# Side-chain replacements in a minibinder against a DCC1-like oxidoreductase

The target was a DCC1-like thiol-disulfide oxidoreductase family protein from Ottowia thiooxydans, possibly a single domain of it: MKDVTIKFPLTLYYDASCRFCNAEMTNLMLRNTEGRLRFINCADSGFIGGPAPREALMRAIHGVDAQ

The starting binder had 91 residues: SKKEIAKDDLEFIESTASMFIGDEELKKSFIKIAESFFSRIAKGEEVTTEEVEEEFSKLFKESGNDDESVLSGFIALVAIFLMLIEEIQNQ

Co-folded model of the target and the binder:
């Protein structure tokens, strides 16, 4: 069963080399005044780990909450 | 008391939903529920985290989607929506 229960902080995995994705994440960063969101750029050369294979993270934004 | 819902808030959620949800039916349903919550806030009703989570949990379960990447994006979108409505209700 898949319940949606949110525990902040939420970590967003996204592709900053995609201009559209990066622009939208920048807008979210401006709204993130209380630090409830964390942002990880999967296109960064030092990127390792993540909730899915890097190729999947580069195709779609993934969110992981604190639980 | 009534809260003002800016046109920018609606546009933000619609644009954001397109970024996180690829399935058009799921996206439309998300936006429809989000608009319903916005309408309640505009009328001065309090919208709680628990009822938002309950409604979107129901939506996701009813969609029949079992893809982990889809769920991950959906969770992120709900979290962003919660942030927005908390900001609006604390004005």
């Amino acid at each position: 069963m898949k319940d949606v229960t949110i525990k902040f902080p939420l970590t967003l995995y996204y592709d900053a080399s995609c201009r559209f994705c990066n622009a939208e994440m920048t807008n979210l960063m401006l709204r993130n005044t209380e630090g409830r969101l964390r942002f990880i750029n999967c296109a960064d050369s030092g990127f390792i780990g993540g909730p899915a294979p890097r190729e999947a993270l580069m195709r779609a934004i993934h969110g992981v909450d604190a639980q | 008391s009534k809260k003002e819902i800016a046109k920018d808030d609606l546009e933000f959620i619609e644009s954001t939903a397109s970024m996180f949800i690829g399935d058009e039916e799921l996206k439309k349903s998300f936006i429809k529920i989000a608009e319903s919550f916005f309408s309640r806030i505009a009328k001065g009703e309090e919208v709680t985290t628990e009822e938002v989570e309950e409604e979107f949990s129901k939506l996701f379960k009813e969609s029949g989607n079992d893809d982990e990447s889809v769920l991950s994006g959906f969770i992120a979108l709900v979290a962003i929506f919660l942030m927005l409505i908390e900001e609006i209700q604390n004005q």

The site covered the target's N-terminal loop (Met1 to Phe8), a helical face including Glu24, Leu28 and Arg31, and the segment from Ile61 to Gly63. Binder helix 1 lay against the helical face, helix 3 followed the loop, and helix 4 spanned the site.

All structures here were modeled, and all outcomes were predicted from them rather than measured. Each design carried replacements in the binder and was compared with the template, meaning the best design up to that point.

## The central strands and helical face

The first design, p.Ala76Ile, was predicted to bind worse. Alanine had only grazed target Leu10, Leu12 and Gly63, whereas isoleucine pressed against the latter two. Binder Ser69 lost its hydrogen bond to target His62, suggesting that the added bulk disturbed the neighboring fit.

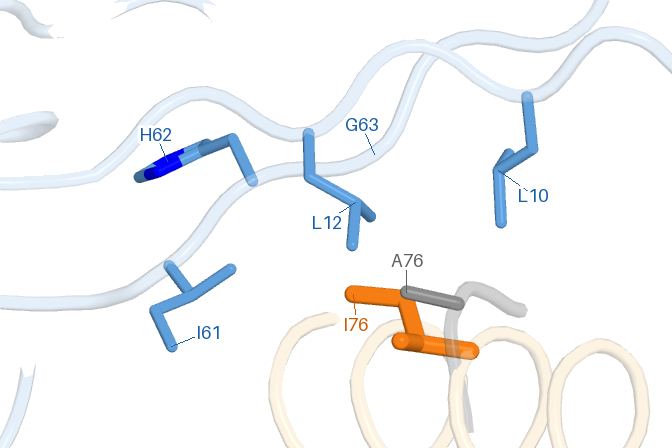
Replacement p.Ala76Ile near target Leu10, Leu12 and Gly63, with the old side chain gray, the new one orange and target residues blue. Only one of the repeated predictions is pictured each time, with dashes for its possible hydrogen bonds; the discussion ignores those that don't recur across predictions.

The calculation favored p.Thr16Met, which entered the template. Threonine in helix 1 had made no consistent contact, but methionine reached target Glu24. Its long, flexible side chain probably covered exposed surface there, although some nonpolar contacts elsewhere were lost.

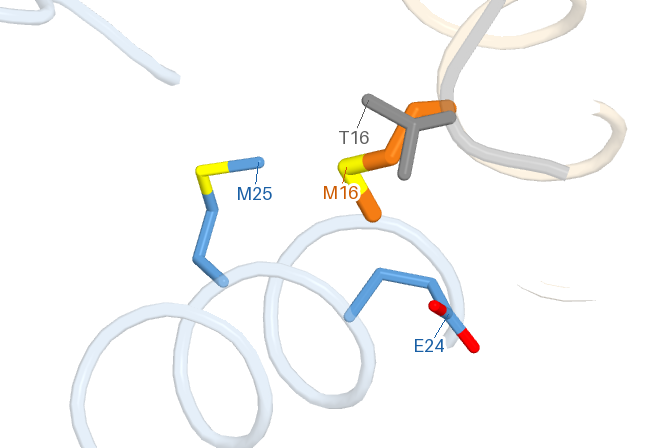
Replacement p.Thr16Met with target Glu24 and Met25.

One turn along, p.Met19Leu was predicted to be beneficial and was also kept. Leucine retained methionine's contacts with target Phe20, Cys21, Glu24 and Ile61, giving up Met25. A less flexible side chain may have filled this hollow at a lower cost in ordering.

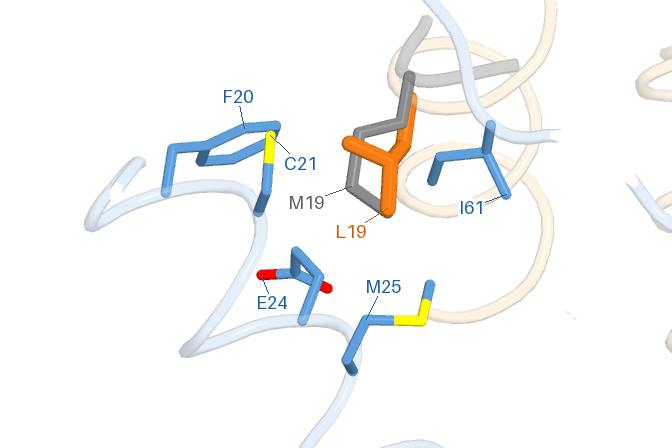
Replacement p.Met19Leu among target Phe20, Cys21, Glu24, Met25 and Ile61.

In helix 4, p.Leu84Phe was expected to reduce affinity. The ring rested against target Arg31, which leucine had only brushed, while binder Ile75 lost contact with target Val4. That contact came and went in many designs, so it was a weak explanation.

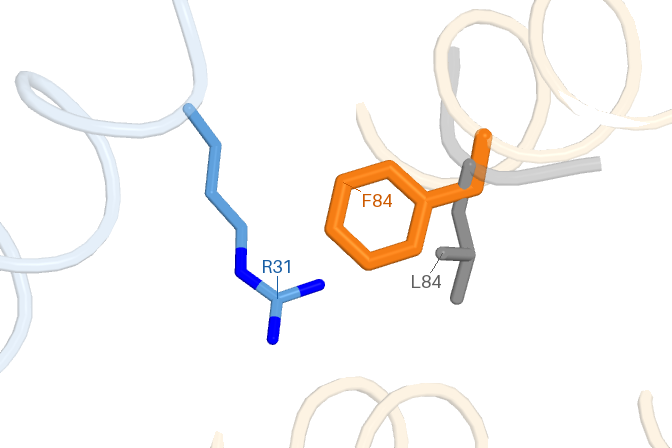
Replacement p.Leu84Phe beside target Arg31.

The pair p.Ser15Phe and p.Leu71Met was disfavored by the calculation. Phenylalanine traded serine's hydrogen bond to target Glu24 for plain surface contact, and methionine lay against target Lys2 as leucine had. Depriving a carboxylate of its partner was a plausible cost, but neither replacement was tested alone.

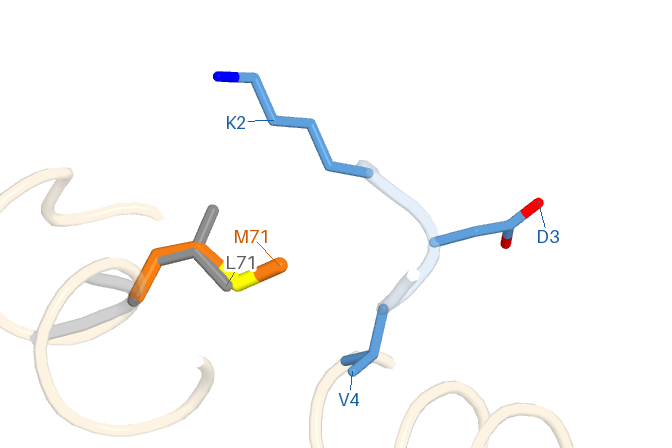
Replacement p.Leu71Met near target Lys2, Asp3 and Val4.

## The N-terminal loop and neighboring surfaces

The design with p.Ile75Val was predicted to be neutral, leaving the template unchanged. Valine still met target Val4, so isoleucine's extra carbon appeared dispensable.

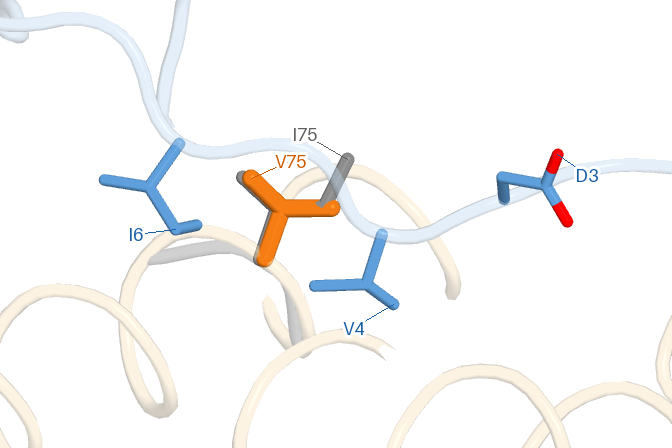
Replacement p.Ile75Val with target Asp3, Val4 and Ile6.

Combining p.Leu19Ile with p.Gly73Gln was predicted to be severely damaging. Isoleucine kept target Glu24 and Ile61 but lost Phe20 and Cys21. Glutamine reached target Ala60, where glycine had skimmed Ile61. Either branching close to the backbone at 19 or crowding at 73 could have been responsible.

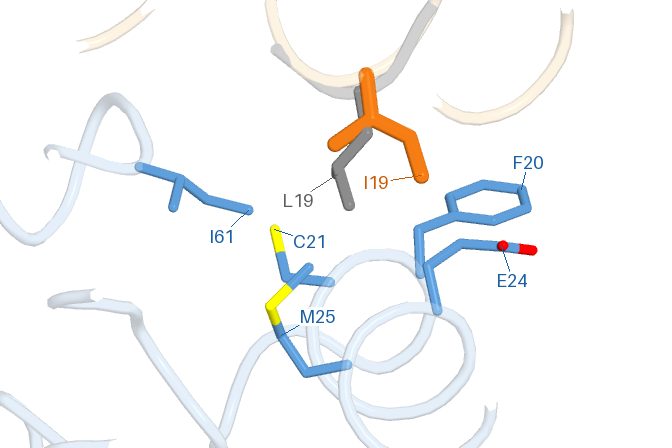
Replacement p.Leu19Ile among target Phe20, Cys21, Glu24, Met25 and Ile61.

In helix 3, p.Phe60Trp made no clear difference to predicted binding and was not kept. Phenylalanine had no steady partner in that template, and the larger indole only brushed target Lys2.

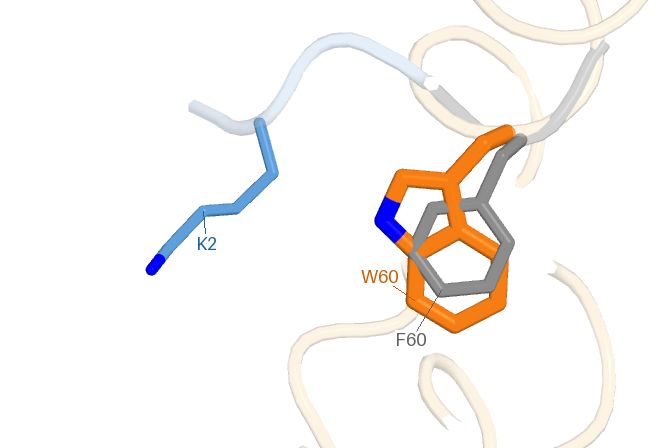
Replacement p.Phe60Trp near target Lys2.

Together, p.Ile31Leu and p.Ala79Gly were predicted to be tolerated, without displacing the template. Binder position 31, in helix 2, had no steady target contact in either form. Glycine loosened alanine's contacts with target Ile6 and Phe8, apparently at little net cost.

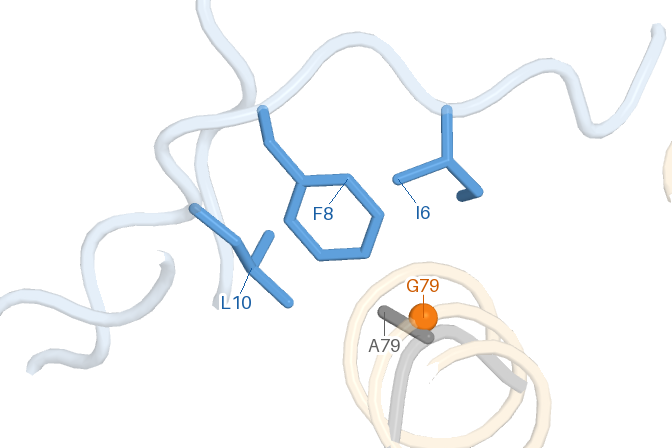
Replacement p.Ala79Gly facing target Ile6, Phe8 and Leu10.

For p.Ala79Ile, the prediction was much worse binding. Isoleucine added target Leu10 to alanine's partners, but binder Glu53 lost its hydrogen bond to the target Ile6 backbone, and contacts from helix 3 to target Thr5 and Asp3 disappeared. The larger side chain probably wedged the loop away from that helix.

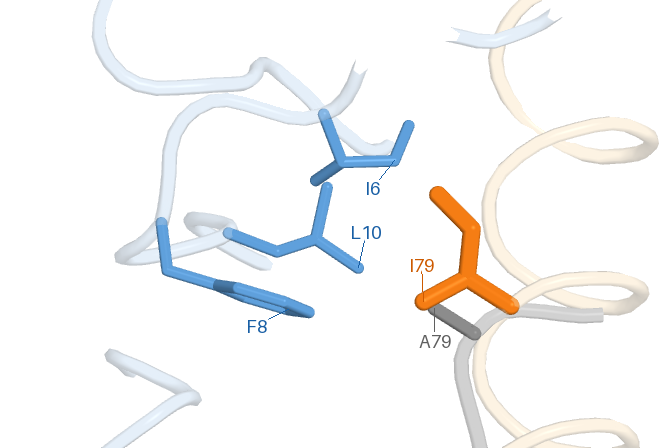
Replacement p.Ala79Ile facing target Ile6, Phe8 and Leu10.

The calculation strongly disfavored p.Lys61Thr with p.Ser72Asn. Lysine had been only lightly in touch with target Met1; threonine settled against it and hydrogen-bonded to the target Lys2 backbone. Asparagine, however, lost serine's contact with target His62 and its backbone and side-chain hydrogen bonds to target Gly63. That loss seemed the likelier cause, though the pair was never separated.

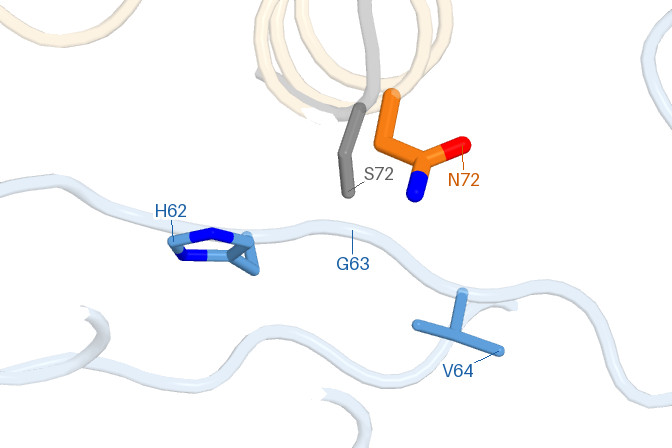
Replacement p.Ser72Asn beside target His62, Gly63 and Val64.

On its own, p.Leu71Phe was expected to enhance affinity, and it joined the template. Both side chains lay against target Lys2, and binder Phe20 regained a contact with target Leu12. A flat ring may have covered the lysine's long aliphatic stem better, though the contacts did not establish this.

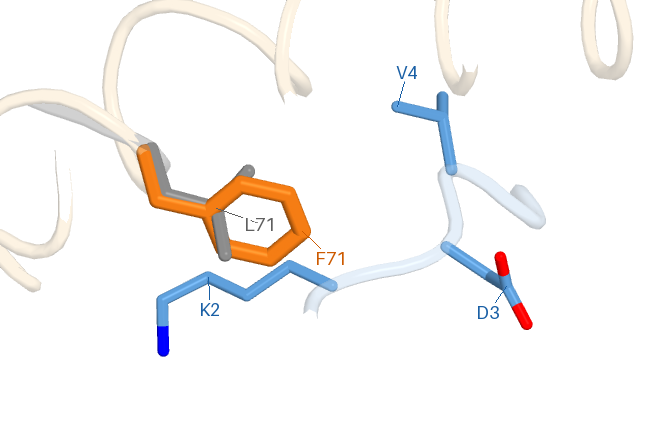
Replacement p.Leu71Phe near target Lys2, Asp3 and Val4.

## Helix 4 and the polar rim

Predicted binding was about the same with p.Ile80Trp, which was set aside. Tryptophan kept isoleucine's contact with target Leu28. Helix 1 contacts rearranged, with binder Ser15 losing its hydrogen bond to target Glu24 and binder Leu19 gaining a backbone bond to target Ile61, so gains and losses may have canceled.

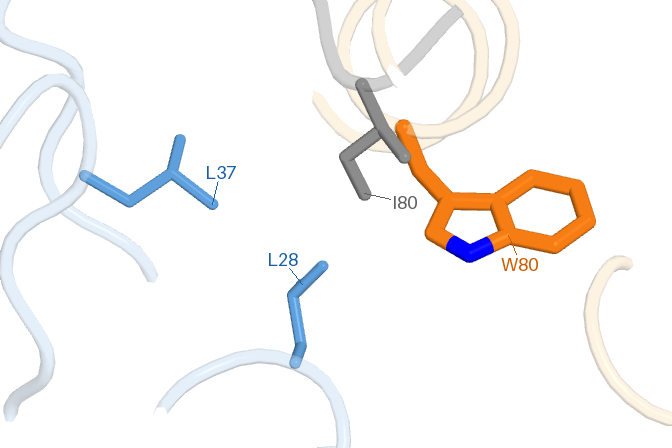
Replacement p.Ile80Trp with target Leu28 and Leu37.

Near the start of helix 4, p.Glu68Pro was predicted to be neutral and was not adopted. It removed a salt bridge to target Lys2. Exposed ion pairs often contribute little, and proline generally fits a helix's first turn.

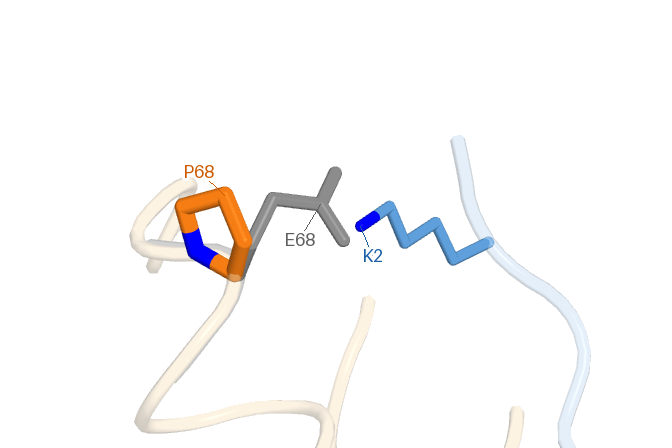
Replacement p.Glu68Pro near target Lys2.

The neighboring p.Ser69Asp was predicted to be tolerated, and the template stood. Aspartate preserved serine's hydrogen bond and close contact with target His62, so either small polar residue seemed adequate.

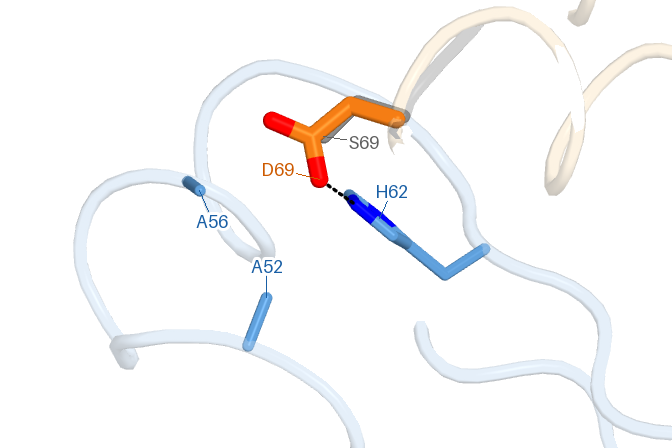
Replacement p.Ser69Asp with target Ala52, Ala56 and His62.

The design carrying p.Phe12Glu and p.Lys61His was predicted to bind better and became the template. Glutamate gave up phenylalanine's contact with target Arg31 and hydrogen-bonded to target Asn27, despite approaching the like charge of target Glu24. Lysine had formed a salt bridge with target Asp3 in the preceding template, whereas histidine leaned on target Met1. Elsewhere, binder Met16 reached target Leu28, and binder Leu19 gained a backbone hydrogen bond to target Ile61. Helix 1 may have seated better, but the credit could not be divided between the replacements.

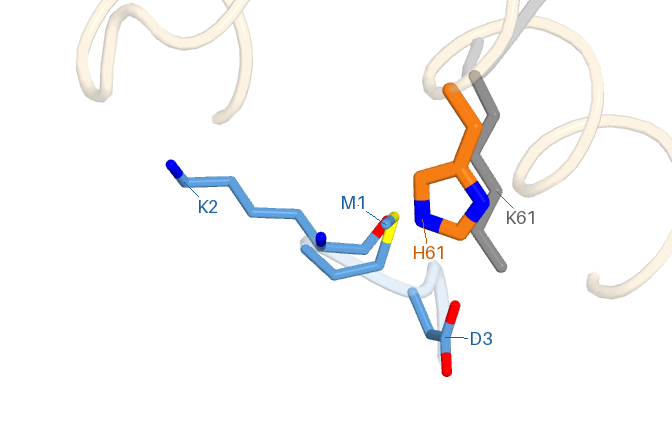
Replacement p.Lys61His with target Met1, Lys2 and Asp3.

The calculation was indifferent to p.Phe56Tyr, so it was left out. Both rings only skimmed target Val4, and the added hydroxyl found no target partner.

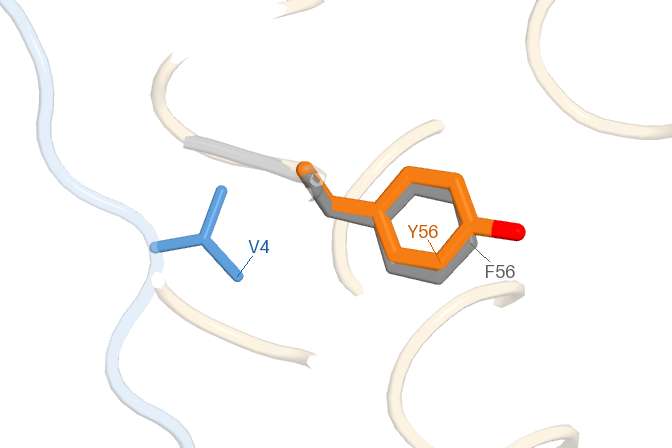
Replacement p.Phe56Tyr near target Val4.

Pairing p.Ile75Pro with p.Glu87Asp was expected to reduce affinity sharply. Proline all but lost isoleucine's hold on target Val4 and Ile6, and binder Ser69 let go of target His62. Aspartate kept glutamate's salt bridge to target Arg31 and added one to target Arg36. Proline distorting helix 4 was the more plausible cause, although it was not isolated.

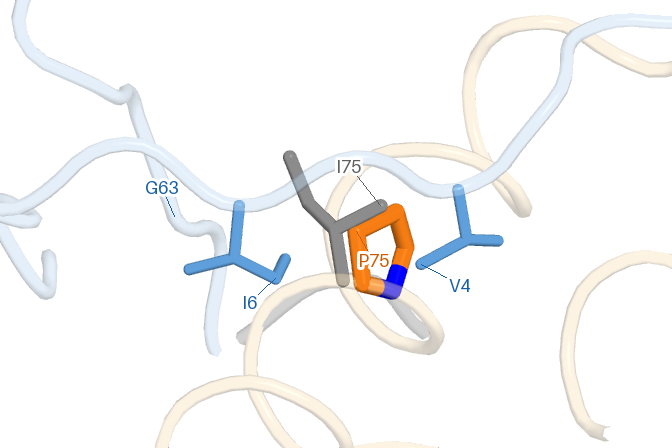
Replacement p.Ile75Pro with target Val4, Ile6 and Gly63.

## The resulting interface

The best design carried p.Phe12Glu, p.Thr16Met, p.Met19Leu, p.Lys61His and p.Leu71Phe. It was predicted to bind far better than the starting binder, with a confidently modeled interface.

Its sequence was: SKKEIAKDDLEEIESMASLFIGDEELKKSFIKIAESFFSRIAKGEEVTTEEVEEEFSKLFHESGNDDESVFSGFIALVAIFLMLIEEIQNQ

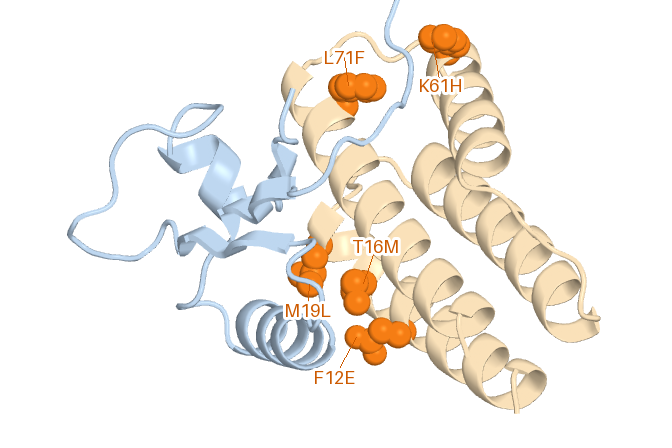
The final complex, with the target pale blue, the binder pale orange and side chains that differ from the start as orange spheres.

The predictions favored nonpolar cover for the target's helical face and N-terminal loop. On the binder, that meant a long methionine at 16, leucine at 19, an aromatic ring at 71 and an aliphatic residue at 75, either isoleucine or valine. Binder Glu12 and His61 were favored as a pair.

The favored models also retained hydrogen bonds from binder Ser15 to target Glu24, from binder Ser72 to target Gly63, and from serine or aspartate at 69 to target His62. Binder Glu53 and Ser57 held the loop's backbone, and binder Asp9, Glu86 and Glu87 paired with target arginines, though of these only Glu87 was varied.

The calculations argued for keeping binder positions 76 and 79 small and avoiding phenylalanine at 84. Combinations containing Phe15, Ile19, Asn72, Gln73 or Pro75 in the binder also fared badly, while larger rings at 56, 60 and 80 brought no predicted gain. Extra bulk was least welcome where it cost existing hydrogen bonds to the target's loop or to its His62.